Designing a minibinder against SsaH

The binder covers a mostly helical surface in the N-terminal part of SsaH, a type III secretion system protein from Burkholderiaceae. Leucine, isoleucine and alanine make up much of this surface, along with a tyrosine and a few charged side chains. Whether each change raises or lowers binding is a computational prediction, as is every structure described here, and no measurement backs any of it.

The target sequence, which may be one domain of the protein: MSAVLQQEIKRLLVEAAIAAPNYGLTMPAQGLLNALPALGLDRETKALTTAMIRFGLKKPRSALNALKGIDNEDARVLRQTIVEYLEEMERKRRAWMG

The starting design, a helical minibinder of 90 residues: MSLIEIVKLLVVLIIYLLLGIGDEDIVKKALKPVRKLMKNDKFKKKLISGFAKIFEIAEKPKKKKNLSEEEKQKVAEEIEKEVDEIIKEL

The two are predicted to dock like this:
Amino acid sequence: MSAVLQQEIKRLLVEAAIAAPNYGLTMPAQGLLNALPALGLDRETKALTTAMIRFGLKKPRSALNALKGIDNEDARVLRQTIVEYLEEMERKRRAWMG
Amino acid sequence: MSLIEIVKLLVVLIIYLLLGIGDEDIVKKALKPVRKLMKNDKFKKKLISGFAKIFEIAEKPKKKKNLSEEEKQKVAEEIEKEVDEIIKEL
């Protein structure tokens, strides 16, 4: 029962942290990212949350680094999303320069 | 709901999460309005900022691992005291 409440609060906090970059709340997002290790999240959830925050902060390569060694379905989908973003940015860069 | 009221709800949730201190019924009652406010863009921004600030405050006194129940209570009181100082500046 108390573990259920703790898990609900963790989930709410993870939701807040992931949303922070979307609202332009860069400093709060970094602060919540720094707090993640204290939450007792499992390795895969911590990695996914870290990657999502970093990607939202416009750090896609750092986001990919957070996903190293994580092979669940959510990580595969997120990795693909980030890679597609990077490929699109490269296509735009080449088109602009050409 | 005022920013002070929001911060007080967040303190209850964060102390329970980090230290296991708090009445479960009170924690449940605090969780409901916070969850509802998270669905509103205006209040969601305030909640995100409040969470970040309170975690910043909480990291200092909770550096020690394997705290006794008495030590956890003292840490909770320290967090509440620092939050009260922040509220006075709002």

At the start, the binder's first helix sets Leu13, Tyr16 and Leu17 against the target's Leu5, Gln6, Ile9 and Lys10. Its second helix runs from target Leu5 to Ala16, with binder Arg35 forming a salt bridge to target Glu8. Its third helix brings Ile48, Phe51, Ala52 and Phe55 onto a largely nonpolar stretch between target Leu13 and Leu39. Each round makes several replacements in the incumbent, the best design so far, and is judged against it.

Round 1 makes L17F, L31V and F51L, a set predicted to be damaging. The binder's Phe17 reaches further than leucine did, adding target Leu13 and Leu39. However, the shorter Val31 only grazes target Glu8, Leu51 loses target Ala16, and the salt bridge from binder Lys44 to target Glu15 disappears. These losses plausibly outweigh the ring's extra reach.

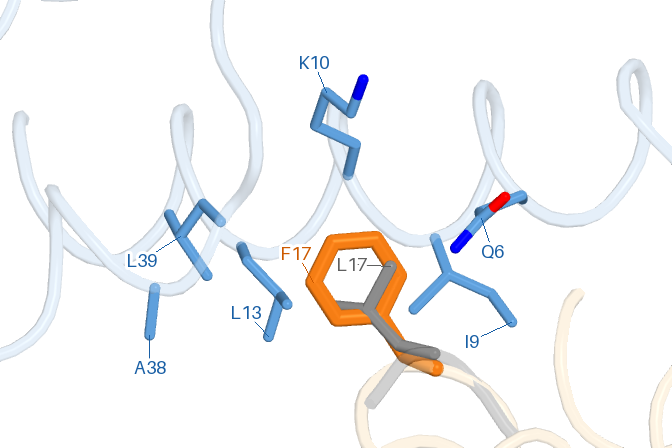
L17F beside target Gln6, Ile9, Lys10, Leu13 and Leu39, with the old side chain gray, the new one orange and target residues blue. Each close-up shows one of several predicted models, with close polar atoms joined by dashes; the text goes by what most predictions agree on, which may be fewer bonds.

In round 2, V34Y, D41N and A52G are predicted to be severely damaging. The variant has no reliable placement on the target, so its contacts are unknown. Glycine removes the methyl group that met target Pro28 and Leu32 and may loosen the helix, while tyrosine adds bulk near target Leu12. Asparagine removes the charge of an aspartate that hydrogen-bonded to target Tyr23. Any of these could contribute.

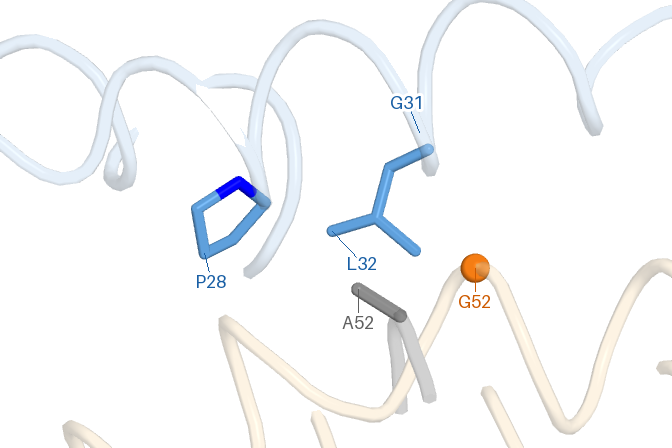
A52G, laid onto the earlier design's pose, with target Pro28, Gly31 and Leu32.

Round 3 brings S49I, G50A and F55L, which together are predicted to be advantageous. Binder Ile49 rests on target Leu25, giving it a nonpolar partner where serine scarcely reached. Ala50 makes no lasting contact, though alanine generally steadies a helix better than glycine. Leu55 keeps target Ala35 but gives up Leu13 and Leu39, so the benefit is not simply more contact everywhere. All three replacements enter the incumbent.

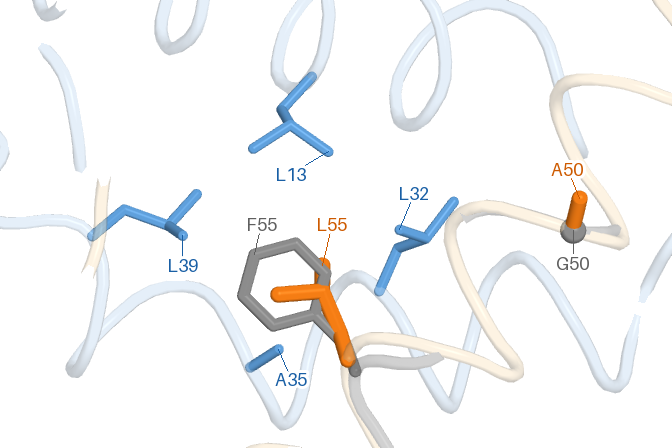
F55L and G50A with target Leu13, Leu32, Ala35 and Leu39.

L13I, V27F and M38W follow in round 4 and are predicted to do heavy damage. Binder Ile13 keeps target Ile9, Phe27 adds Ile9 to its contact with Leu5, and Trp38 gains target Leu12 and a hydrogen bond to Glu15. Meanwhile, binder Tyr16 loses target Leu5, Gln6 and its hydrogen bond to the Ser2 backbone. The added bulk may gain local contacts by displacing the first helix.

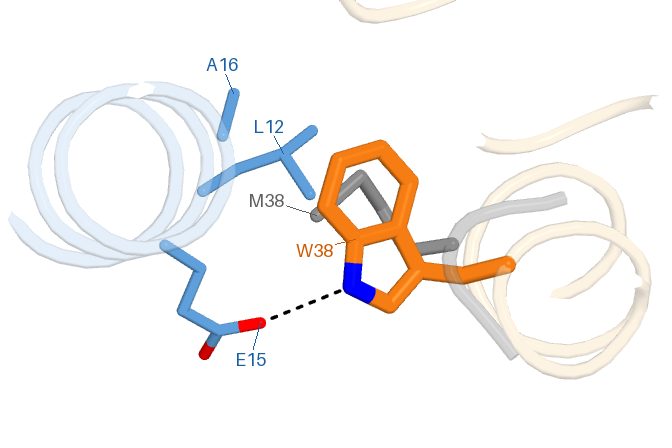
M38W with target Leu12, Glu15 and Ala16.

Round 5 tries K28A, D41P and E82D, and the combination is predicted to be tolerated, with no clear change. Binder Ala28 retains only a faint touch on target Leu5, Pro41 lacks the aspartate's hydrogen bond and contact with target Tyr23, and position 82 stays off the interface. The lost interactions therefore appear dispensable. The incumbent is kept.

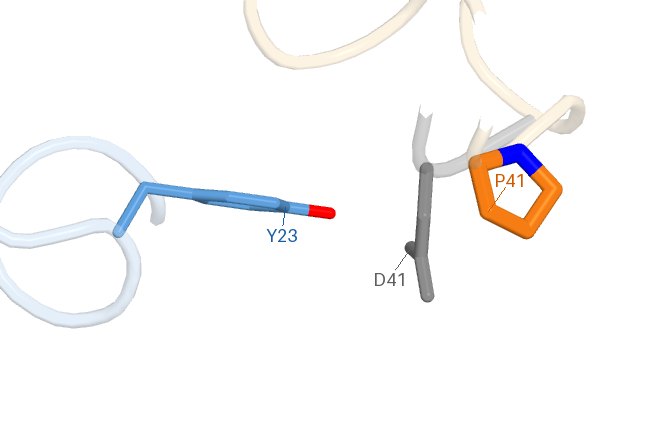
D41P with target Tyr23.

For round 6, the prediction is that I4P, K44A and E82D are tolerated and leave binding about level. Binder positions 4 and 82 have no steady contact before or after. Ala44 still meets target Tyr23, suggesting that this contact does not need the length or charge of lysine. The replacements are not carried forward.

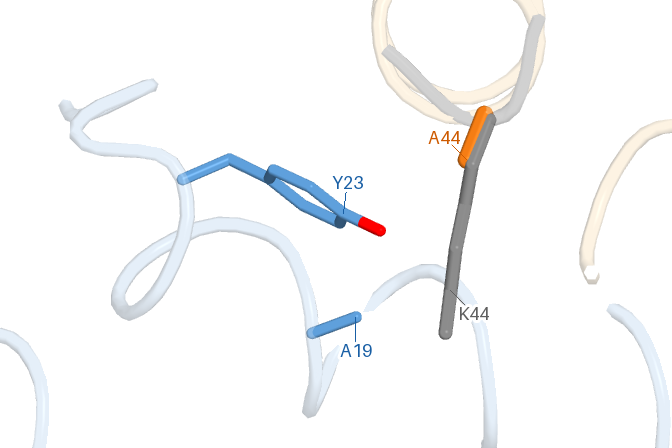
K44A with target Ala19 and Tyr23.

Round 7 combines Y16H, L31W and I48F and is predicted to be very damaging. No trustworthy complex emerges. In the incumbent, binder Ile48 fits among target Ala16, Ala19, Ala20, Tyr23 and Leu25, where a rigid ring may be hard to accommodate. Histidine also shortens the reach of binder position 16 toward the target's N-terminus, and tryptophan could crowd target Glu8.

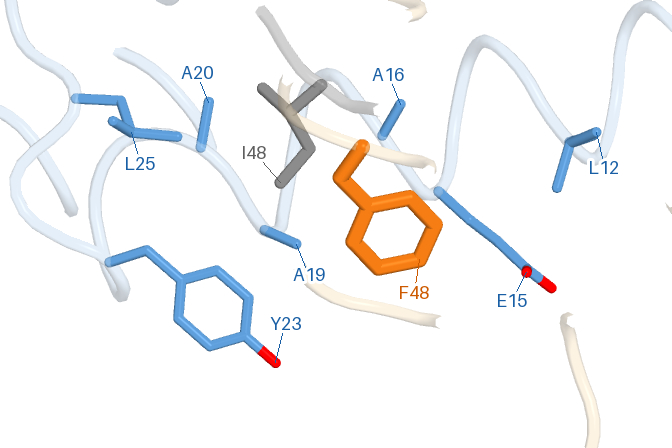
I48F with target Ala16, Ala19, Ala20, Tyr23 and Leu25.

Severe damage is predicted for round 8, which makes Y16V, R35K and I48Y. The model cannot settle on a bound arrangement. Valine cannot supply the hydrogen bond from binder Tyr16 to the target Ser2 backbone, and position 48 again receives a ring. Lysine keeps the charge that binder Arg35 offered target Glu8, but with a shorter reach. The effects cannot be separated.

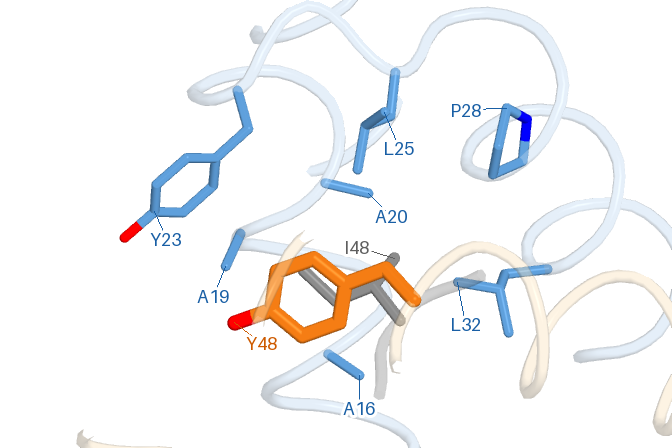
I48Y with target Ala16, Ala19, Ala20, Tyr23 and Leu25.

Round 9 introduces Y16F, E24K and K44W, predicted to be highly damaging. The variant's position on the target is uncertain. Binder Tyr16 and Glu24 both hydrogen-bond to the target Ser2 backbone in the incumbent, so removing the hydroxyl and reversing the charge may unfasten that end of the interface. Tryptophan also adds bulk beside target Tyr23.

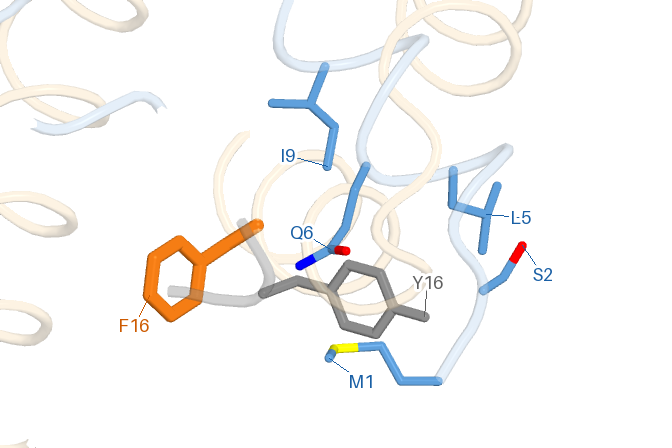
Y16F, laid onto the earlier design's pose, with target Met1, Ser2, Leu5, Gln6 and Ile9.

With G20A, R35M and F51E, round 10 is predicted to be strongly damaging. There is no dependable complex to inspect. Glutamate puts a charge where binder Phe51 covered the nonpolar target Leu13 and Ala16, and methionine cannot form the salt bridge to target Glu8. Alanine may also strain the binder loop at position 20, near target Met1.

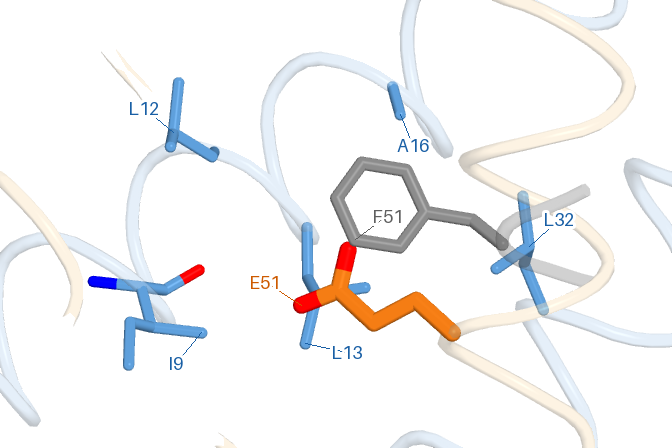
F51E, laid onto the earlier design's pose, with target Leu12, Leu13, Ala16 and Leu32.

Round 11 applies F51A, A52E and L55Y, and the predicted damage is large. Binder Ala51 loses target Ala16 and only brushes Leu13. Glu52 keeps target Pro28 and Leu32 and adds Gly31, but brings a charge into nonpolar surroundings. Tyr55 regains target Leu13 and Leu39, which apparently does not make up for the other changes.

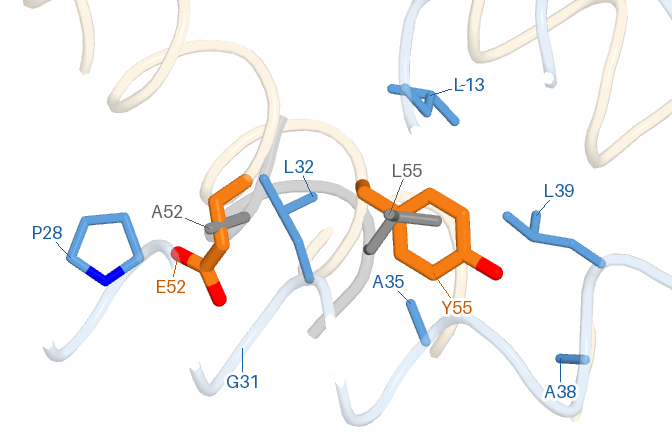
L55Y and A52E with target Leu13, Pro28, Gly31, Leu32, Ala35 and Leu39.

The replacements of round 12, L17Q, A52V and E59L, are predicted to be very damaging. Binder Gln17 keeps target Ile9 and Lys10 but loses Gln6. Val52 has the same partners as alanine, and Leu59 adds target Ala38 to Ala35. Elsewhere, binder Arg35 leaves target Glu8 and sits near the like-charged Arg11. That exchange of attraction for repulsion and the polar side chain at 17 are both plausible causes.

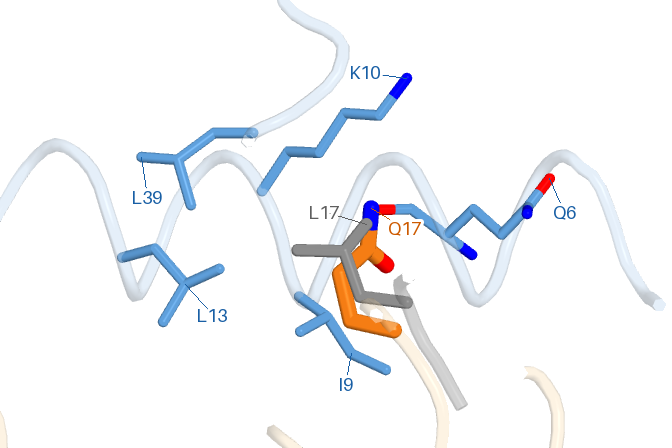
L17Q with target Gln6, Ile9, Lys10, Leu13 and Leu39.

Round 13 joins K28A and K44A with S68T, a set predicted to be tolerated without clear gain or loss. Binder Ala28 grazes target Leu5, Ala44 stays against target Tyr23, and Thr68 lies in a loop off the interface. Even together, the two lysines seem to contribute little. The incumbent stands.

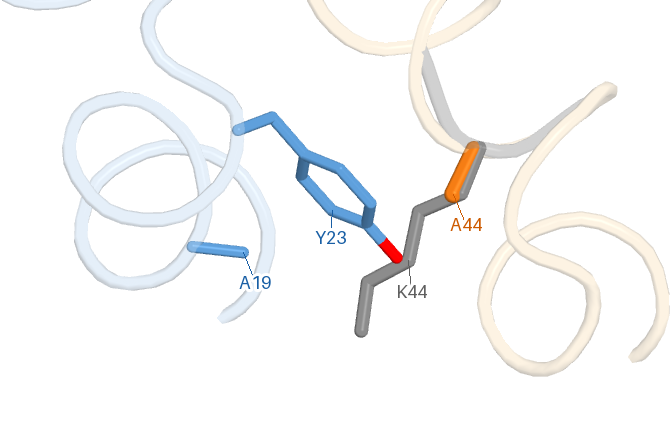
K44A with target Ala19 and Tyr23.

In round 14, L13I, L17I and L18Y are predicted to be severely damaging. Binder Ile13 keeps target Ile9, Ile17 loses target Lys10, and Tyr18 makes firmer contact with target Ala38. As in round 4, which also included L13I, binder Tyr16 loses target Gln6 and its hydrogen bond to Ser2. Isoleucine branches closer to the backbone than leucine and may change how this helix sits.

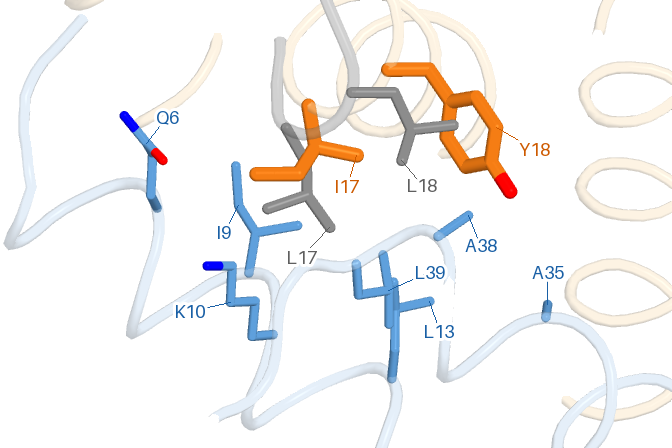
L17I and L18Y with target Gln6, Ile9, Lys10, Ala38 and Leu39.

Round 15 tests I48T, A52P and E59L, which are predicted to be damaging. The smaller, more polar Thr48 holds target Ala20 and Leu25 but loses Ala16, Ala19 and Tyr23. Binder Pro52 adds target Gly31, although proline within a helix breaks its backbone hydrogen bonding. Leu59 again reaches target Ala38. An underfilled site or a distorted helix could explain the result.

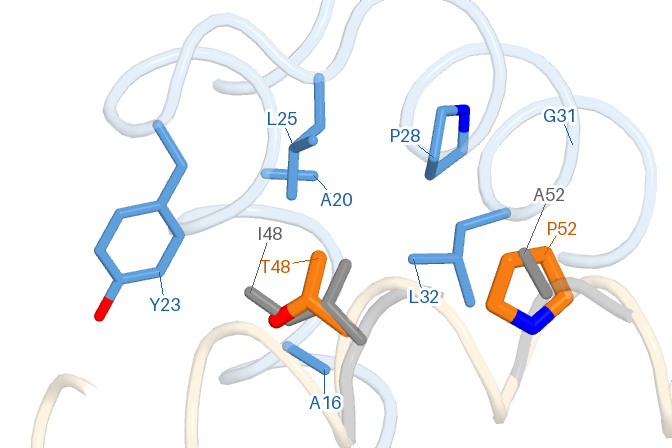
I48T and A52P with target Ala16, Ala20, Tyr23, Leu25, Pro28 and Leu32.

I48L, F51R and L55Y make up round 16 and are predicted to be deeply damaging. The binder cannot be placed with any certainty. Arginine brings a charge to the nonpolar patch at target Leu13 and Ala16, leucine reshapes the fit beside target Ala20, and tyrosine enlarges the side chain facing target Ala35. With such companions, the round says little about I48L alone.

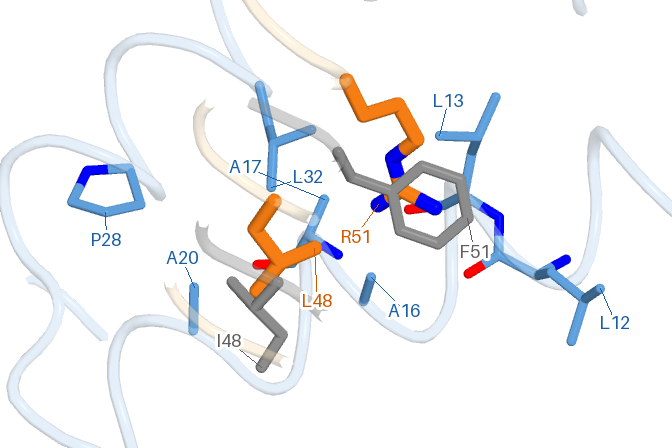
I48L and F51R, laid onto the earlier design's pose, with target Leu13, Ala16, Ala20 and Leu32.

Round 17 makes D41E, K44F and I49V, predicted to be tolerated with little net effect. Binder Phe44 spreads from target Tyr23 onto Glu15, Ala16 and Ala19. Glu41 touches Tyr23 without the hydrogen bond, and Val49 largely withdraws from target Leu25. Gains and losses may cancel, and the incumbent is retained.

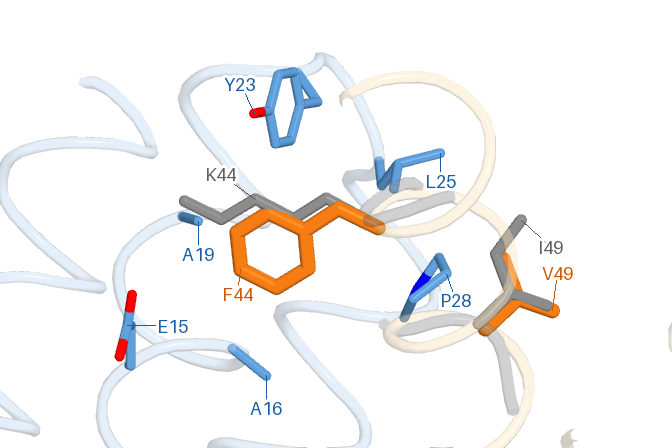
K44F and I49V with target Glu15, Ala16, Ala19, Tyr23 and Leu25.

Round 18 combines L10A, D41P and E59L and is predicted to be advantageous. Binder position 10 has no steady contact in either form. Pro41 lies against target Tyr23 without a hydrogen bond, at the start of the third helix, where proline is usually comfortable. Leu59 covers target Ala35 and Ala38, which should suit leucine better than glutamate. D41P also appeared in a neutral round and E59L in damaging ones, so no single replacement can take the credit. All three are carried forward.

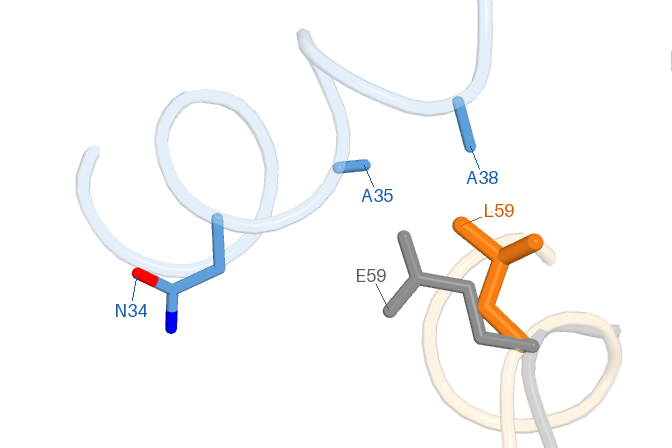
E59L with target Asn34, Ala35 and Ala38.

The round 18 design is the best overall. It carries L10A, D41P, S49I, G50A, F55L and E59L, has a confidently modelled interface, and is predicted to bind much better than the starting design.

Its sequence: MSLIEIVKLAVVLIIYLLLGIGDEDIVKKALKPVRKLMKNPKFKKKLIIAFAKILEIALKPKKKKNLSEEEKQKVAEEIEKEVDEIIKEL

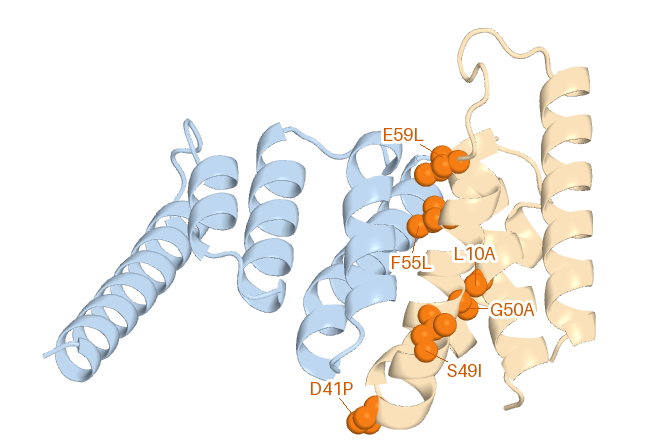
The final complex, with the target pale blue, the binder pale orange and side chains that differ from the start shown as orange spheres.

The predictions favor a binder with a close-fitting nonpolar center, although every preference is inferred from grouped replacements. They favor Ile48 against target Ala16, Ala19, Ala20, Tyr23 and Leu25, Phe51 over target Leu13 and Ala16, and a small Ala52 at target Pro28 and Leu32. Around these, aliphatic side chains suit binder position 49 at target Leu25, position 55 at Ala35, and position 59 at Ala35 and Ala38.

Toward the target's N-terminus, they favor keeping binder Leu13 and Leu17 on target Ile9, Tyr16 and Glu24 hydrogen-bonded to the Ser2 backbone, and Arg35 paired with Glu8. Binder positions 28, 41 and 44 allow more variety. The changes to avoid, on these predictions, are rings or polar groups at 48, charges at 51 or 52, a smaller side chain at 51, and added bulk or branching that pulls Tyr16 away from the target.